The starting design is an 84-residue helical minibinder directed at RimI, the ribosomal protein S18 acetylase from Bacillaceae. Every structure and effect described here is computed, and none is measured.

Target: MNKEENKQILSLDIQPLHEAVEDEARNLILAGFLERFGFIDHSLNPDLKDMMGAYNKEGNGFFVALAEGELVATGAVTKEGHRVGRIERMSVKGTYRRKGIGQRMLAKLEEAARSSKYERLVLETNNSWESAIQLYTSNGYHLVSDDGQRYHFEKTLEV

Starting design: VVGGVPLSIRQREALEELRRRFRRARESPEARAEFIAYMKENSSPEFLKMLLEAIDRGASFEEFVEALVRFYRERGRYLADLMQ

Predicted structure:
């Protein structure tokens, strides 16, 4: 009987955005737009022109995941309202998908959200983006509305 | 909420920046030229065409955004997805 060896756990370093990786983080997000839509609209995404400045506010945190020095994912938590954070800018490099990186980024964002004293996290995603939907539902997010095109999810954070 | 689409604080701030540029573009020929140059570098040709048509008609920014939402929806796109 052949026994399958345990798969190695991908070594990730998830850290706050800093100037040395800002261009890589921007390019990963922009590559996602090209992949999904075949074009980019920069005028609708002005935060990407100066991400260090845009995410340098109290209650906001932008994180990058590095695998062997290569940037492979992004994610942010931002202040949405009183004790409410929003998950934004979630992206995983195409060649690194389906390796649990999205879930590990989400765990980091939830840790940052608790540190900012958020009691609830909200997010939205296109209702046909099955991998994103699976990520959030598998991590305790529940659907709170469906406008026919986008799902709105929430999770209450335990104190 | 803009054009019937709920938006995050970040997304609303992005549209507010565009509103300011839209308003300024109506103040002088020089401001209009700057706006066109900016939009050519930062948006699609279709978006720029719609924007210029709205300015030429004297439409409000709100009317422009409603038209933009309809434009993308008719093509299977959603404004919020392009800002995600």
């Amino acid at each position: 009987m052949n026994k399958e060896e345990n798969k190695q756990i991908l070594s990730l370093d998830i850290q706050p955005l800093h100037e040395a990786v800002e261009d890589e983080a921007r390019n990963l997000i922009l590559a996602g737009f090209l992949e999904r839509f075949g074009f980019i609209d920069h005028s609708l995404n002005p935060d990407l022109k100066d991400m260090m400045g845009a995410y340098n506010k109290e209650g906001n945190g932008f994180f990058v995941a590095l695998a062997e020095g290569e940037l492979v994912a992004t994610g942010a938590v931002t202040k949405e309202g009183h004790r409410v954070g929003r998950i934004e800018r979630m992206s995983v490099k195409g060649t690194y998908r389906r390796k649990g990186i999205g879930q590990r980024m989400l765990a980091k964002l939830e840790e940052a959200a608790r540190s900012s004293k958020y009691e609830r996290l909200v997010l939205e995603t296109n209702n046909s983006w099955e991998s994103a939907i699976q990520l959030y539902t598998s991590n305790g997010y529940h659907l709170v509305s469906d406008d026919g095109q986008r799902y709105h999810f929430e999770k209450t954070l335990e104190v | 909420v803009v054009g019937g689409v709920p938006l995050s604080i970040r997304q609303r701030e992005a549209l507010e920046e565009l509103r300011r540029r839209f308003r300024r573009a109506r103040e002088s020929p020089e401001a209009r030229a700057e706006f066109i140059a900016y939009m050519k570098e930062n948006s699609s040709p279709e978006f720029l065409k719609m924007l210029l048509e709205a300015i030429d008609r004297g439409a409000s920014f709100e009317e422009f955004v409603e038209a933009l939402v309809r434009f993308y929806r008719e093509r299977g796109r959603y404004l919020a997805d392009l800002m995600q």

The binder meets the target in three regions. Its first helix brings Arg10 to the target's Asp47 and Glu88. Its second helix rests against the target's His42 and Ser43. Its C-terminal stretch, Tyr78 to Gln84, lies among the target's Phe37, Phe39, Leu44, Trp129 and Arg150. Each candidate is made from the parent, the best design so far, and compared with it.

## Candidate 1: Ser8Gln

The Ser8Gln variant is likely to bind the target far less avidly than the parent. Ser8, in the loop before the binder's first helix, lies against the target's Arg86. With glutamine, the binder has no reliable placement, so new contacts cannot be read. The longer side chain may not fit here.

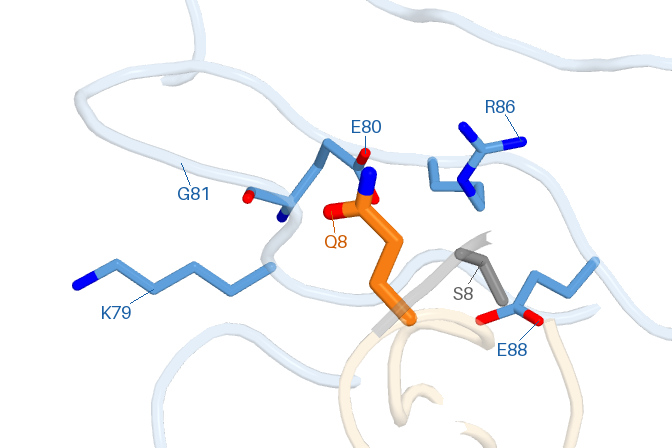
Ser8Gln, overlaid on the parent's pose near the target's Arg86 and Glu88, with the old side chain gray, the new one orange and target residues blue. The close-ups each come from a single predicted structure, whose polar contacts are dashed; the description keeps to bonds found in a majority of the models.

## Candidate 2: Leu15Gln

In the Leu15Gln variant, the binder's predicted hold on the target is much weaker. Leu15, in the first helix, only grazes the target's Leu44, yet the variant's position becomes uncertain. So light a contact hardly explains the loss, and the leucine may instead support the binder's own fold.

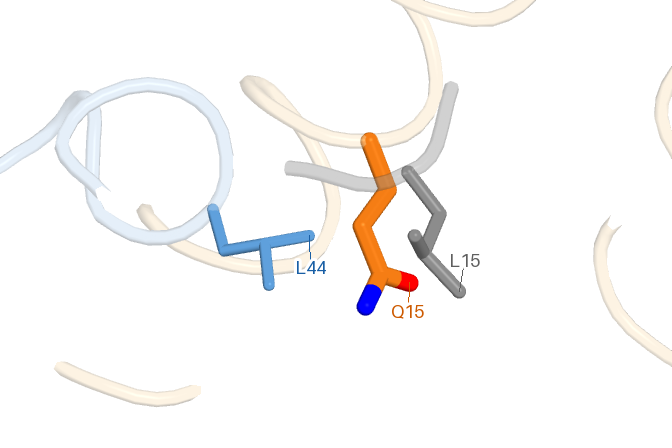
Leu15Gln, overlaid on the parent's pose beside the target's Leu44.

## Candidate 3: Tyr78His

Tyr78His is predicted to improve binding. Tyr78, in the loop before the binder's last helix, touches the target's Gln149. Histidine keeps that contact and adds the target's Arg150, perhaps because the smaller ring settles more easily against these polar side chains. His78 is carried forward.

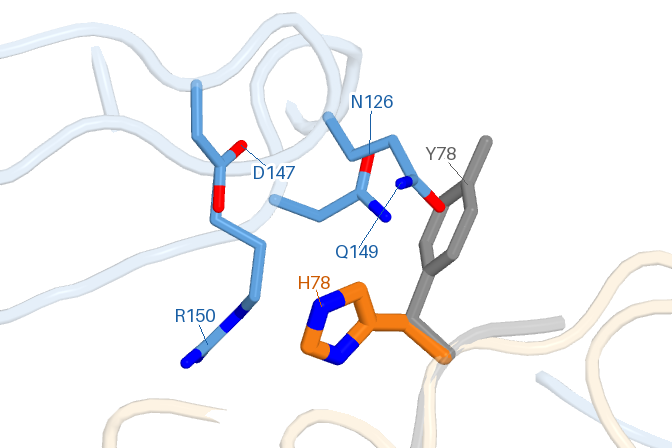
Tyr78His near the target's Gln149 and Arg150.

## Candidate 4: Gln84Arg

The modelled interface after Gln84Arg is much less stable. The binder's terminal Gln84 hydrogen-bonds to the target's Arg150 and to the backbone of its Glu124. Arginine trades both bonds for contacts with the target's Thr125 and Trp129, and brings a positive charge close to Arg150. Repulsion in place of a hydrogen bond probably contributes to the loss.

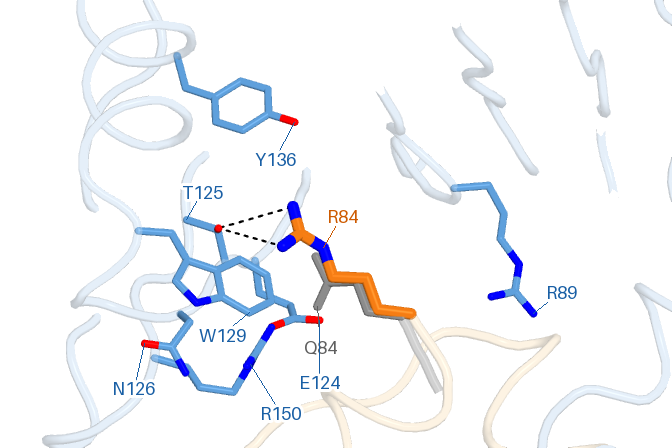
Gln84Arg among the target's Glu124, Thr125, Trp129 and Arg150.

## Candidate 5: Asp81Tyr

The Asp81Tyr variant is expected to bind far less avidly than the parent. Asp81, in the last helix, sits against the target's Phe37 and Trp129, hydrogen-bonds to its Asn126 and forms a salt bridge with its Arg150. The variant has no dependable binding mode. Tyrosine cannot supply the charge and is probably too bulky.

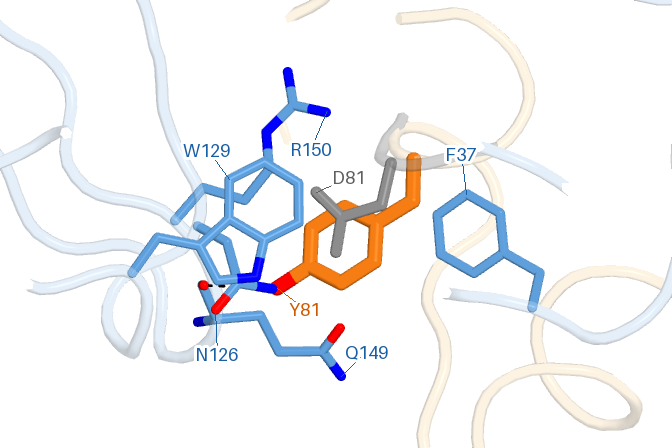
Asp81Tyr near the target's Phe37, Asn126, Trp129 and Arg150.

## Candidate 6: Ser8Thr/Arg10Phe/Leu82Ile

In the Ser8Thr/Arg10Phe/Leu82Ile variant, the computed hold on the target is much weaker. In the parent, Ser8 hydrogen-bonds to the target's Glu88, Arg10 forms salt bridges with its Asp47 and Glu88, and Leu82 nestles against its Phe37 and Phe39. The variant cannot be placed with confidence. Removing the charge is a plausible cause, but the three effects cannot be separated.

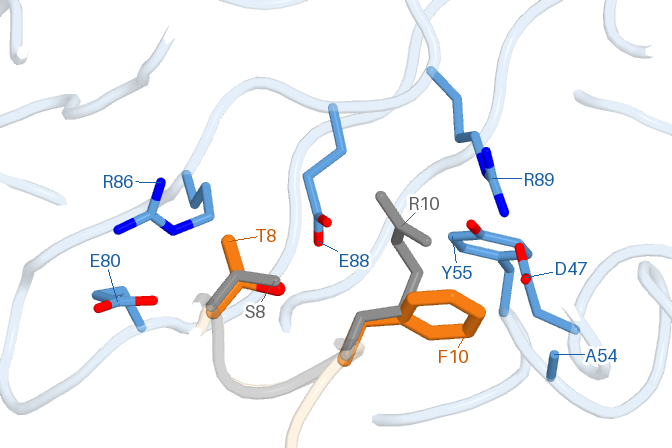
Arg10Phe and Ser8Thr, overlaid on the parent's pose near the target's Asp47, Arg86 and Glu88.

## Candidate 7: Tyr38Gln

Tyr38Gln is predicted to weaken binding. Tyr38, in the second helix, rests on the target's Ser43, whereas glutamine makes no lasting contact. The binder's nearby Asn42 also loses its hydrogen bond to the target's Lys49. The ring may help seat this helix.

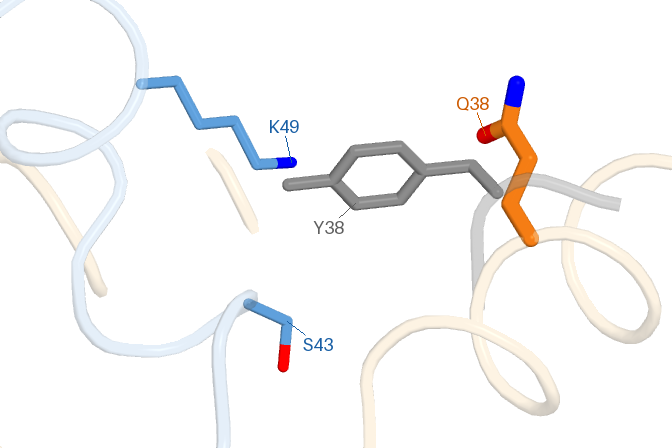
Tyr38Gln near the target's Ser43 and Lys49.

## Candidate 8: Tyr38Trp

After Tyr38Trp, the modelled interface is less stable. Tryptophan touches the target's Ser43 just as tyrosine does, so the contacts do not explain the decline. Keeping a ring does not by itself guarantee an equivalent fit.

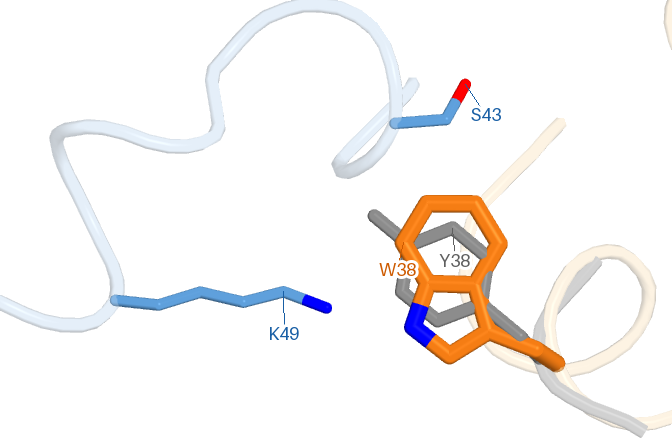
Tyr38Trp beside the target's Ser43 and Lys49.

## Candidate 9: Arg10Lys

The Arg10Lys variant is likely to bind far less avidly than the parent. Lysine keeps the charge and still touches the target's Asp47, but the salt bridges to Asp47 and Glu88 both disappear. Arginine's broad guanidinium group can apparently span two carboxylates that a single amino group cannot.

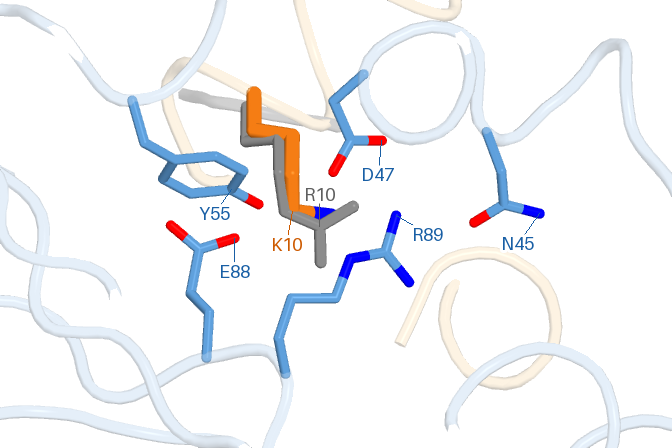
Arg10Lys near the target's Asp47, Glu88 and Arg89.

## Candidate 10: Arg10Lys/Tyr38His/Arg77Ala

In the Arg10Lys/Tyr38His/Arg77Ala variant, the predicted hold is much weaker. The substitutions alter the binder's salt-bridging arginine, its ring on the target's Ser43, and its loop residue Arg77, which touches the target's Phe37 and hydrogen-bonds to that residue's backbone. No trustworthy pose emerges. Arg10Lys is very costly alone, so little can be concluded about the other two.

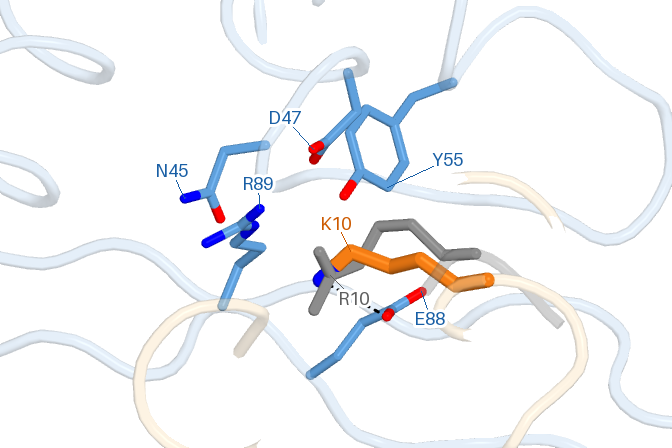
Arg10Lys in the triple variant, near the target's Asp47 and Glu88.

## Candidate 11: Pro6Arg/Phe47Met/Arg77Leu

Pro6Arg/Phe47Met/Arg77Leu improves predicted binding. In the binder's N-terminal loop, Pro6 only brushes the target's Glu124, while arginine lies along it and hydrogen-bonds to the target's His152. In the third helix, Phe47 skims the target's Asp41 and Ser43, while methionine meets its Leu44. Leu77 stays against the target's Phe37, losing the arginine's hydrogen bond but making a backbone one to the target's Gln149.

Each change is chemically sensible, placing a positive charge beside an acid or a nonpolar side chain on a nonpolar surface, but none can be credited alone. All three are carried forward.

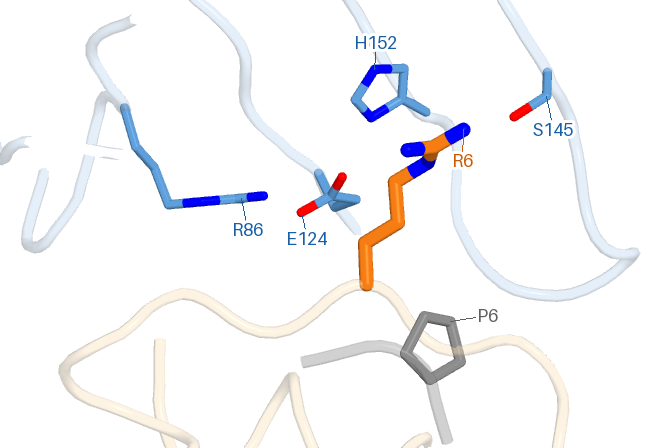
Pro6Arg near the target's Glu124 and His152.

## Candidate 12: Met83Ile

The interface after Met83Ile is computed to be much less stable. Both side chains, in the last helix, touch the target's Leu44, but the binder's Gln84 loses contact with the target's Trp129. The contacts say little more, though branching near the backbone may disturb the end of the helix.

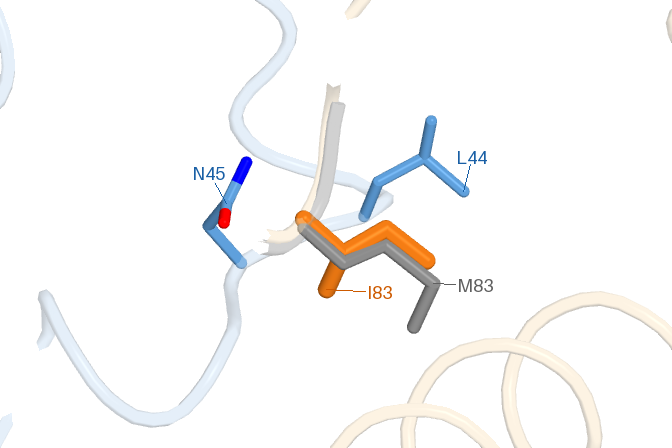
Met83Ile beside the target's Leu44 and Asn45.

## Candidate 13: Leu77Met

The Leu77Met variant is likely to bind about as well as the parent. Methionine keeps the contact with the target's Phe37 and reaches its Phe39, but the backbone hydrogen bond to its Gln149 is lost, as is the bond from the binder's Arg6 to the target's His152. Gains and losses may cancel. Leu77 stays.

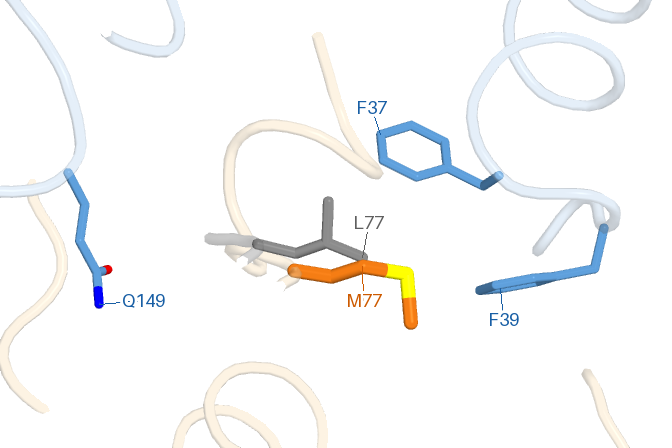
Leu77Met near the target's Phe37, Phe39 and Gln149.

## Candidate 14: Tyr38Trp

In the Tyr38Trp variant of the present parent, the predicted hold is stronger. Tryptophan again replaces tyrosine against the target's Ser43. Elsewhere, the binder's Glu17 gains contact with the target's Pro46, while its Met39 and Tyr72 lose contacts.

These shifts do not clearly explain the gain. The same substitution was unfavorable before positions 6, 47 and 77 changed, so its effect seems to depend on context. Trp38 is carried forward.

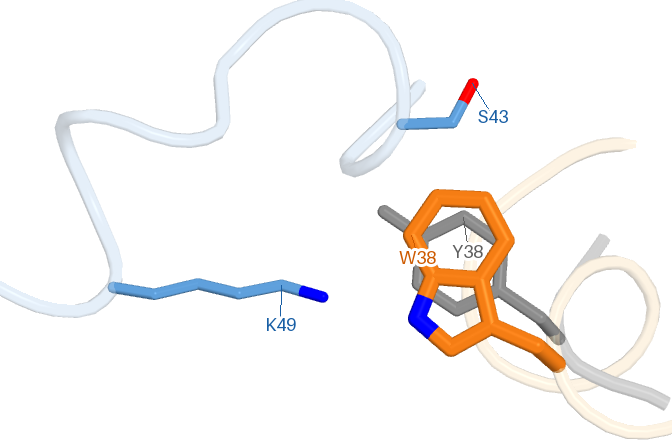
Tyr38Trp near the target's Ser43 and Lys49.

## Candidate 15: Ala80Leu

Ala80Leu has essentially no effect on predicted binding. Both residues, in the last helix, touch the target's Arg150, and the larger side chain finds no new partner. Ala80 stays.

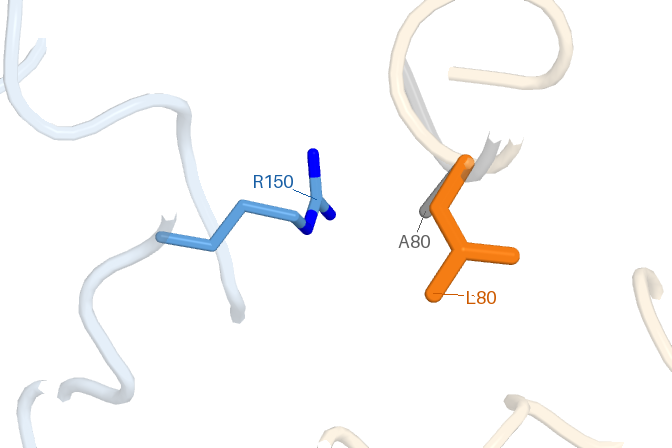
Ala80Leu beside the target's Arg150.

## The final design

The best design is candidate 14, which carries Pro6Arg/Tyr38Trp/Phe47Met/Arg77Leu/Tyr78His. It is predicted to bind far better than the starting design, and its interface is modelled with confidence. Here the binder's Arg6 forms a salt bridge with the target's Glu124.

Final design: VVGGVRLSIRQREALEELRRRFRRARESPEARAEFIAWMKENSSPEMLKMLLEAIDRGASFEEFVEALVRFYRERGLHLADLMQ

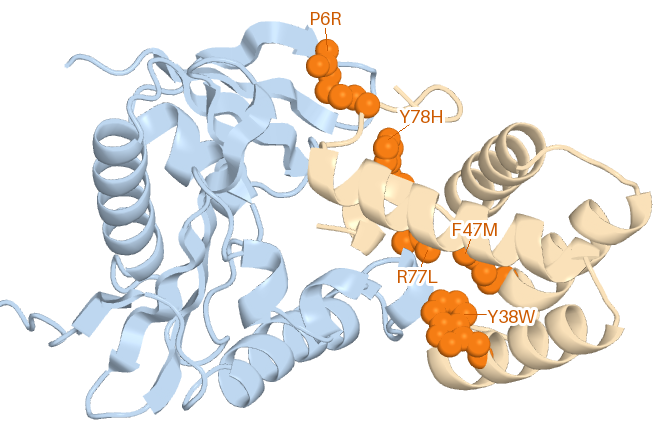
The final complex, with the target pale blue, the binder pale orange and side chains that differ from the start shown as orange spheres.

The predictions favor a binder with precisely matched polar anchors: Arg10 between the target's Asp47 and Glu88, Asp81 against its Asn126 and Arg150, and a neutral Gln84 bonded to its Glu124 and Arg150. They also favor a small serine at binder position 8 and histidine at 78.

Around these anchors, the target's Phe37, Phe39 and Leu44 suit nonpolar side chains, with leucine or methionine at binder position 77 and methionine at 83. Arg6 and Met47 are supported only in combination with Leu77. Position 38 favors an aromatic ring, the better one depending on the rest of the binder, and position 80 accepts alanine or leucine.

The changes to avoid, by these predictions, are lysine at 10, tyrosine at 81, arginine at 84, isoleucine at 83, and glutamine at 8, 15 or 38. Conserving charge or hydrophobicity is not enough where the shape of the side chain also matters.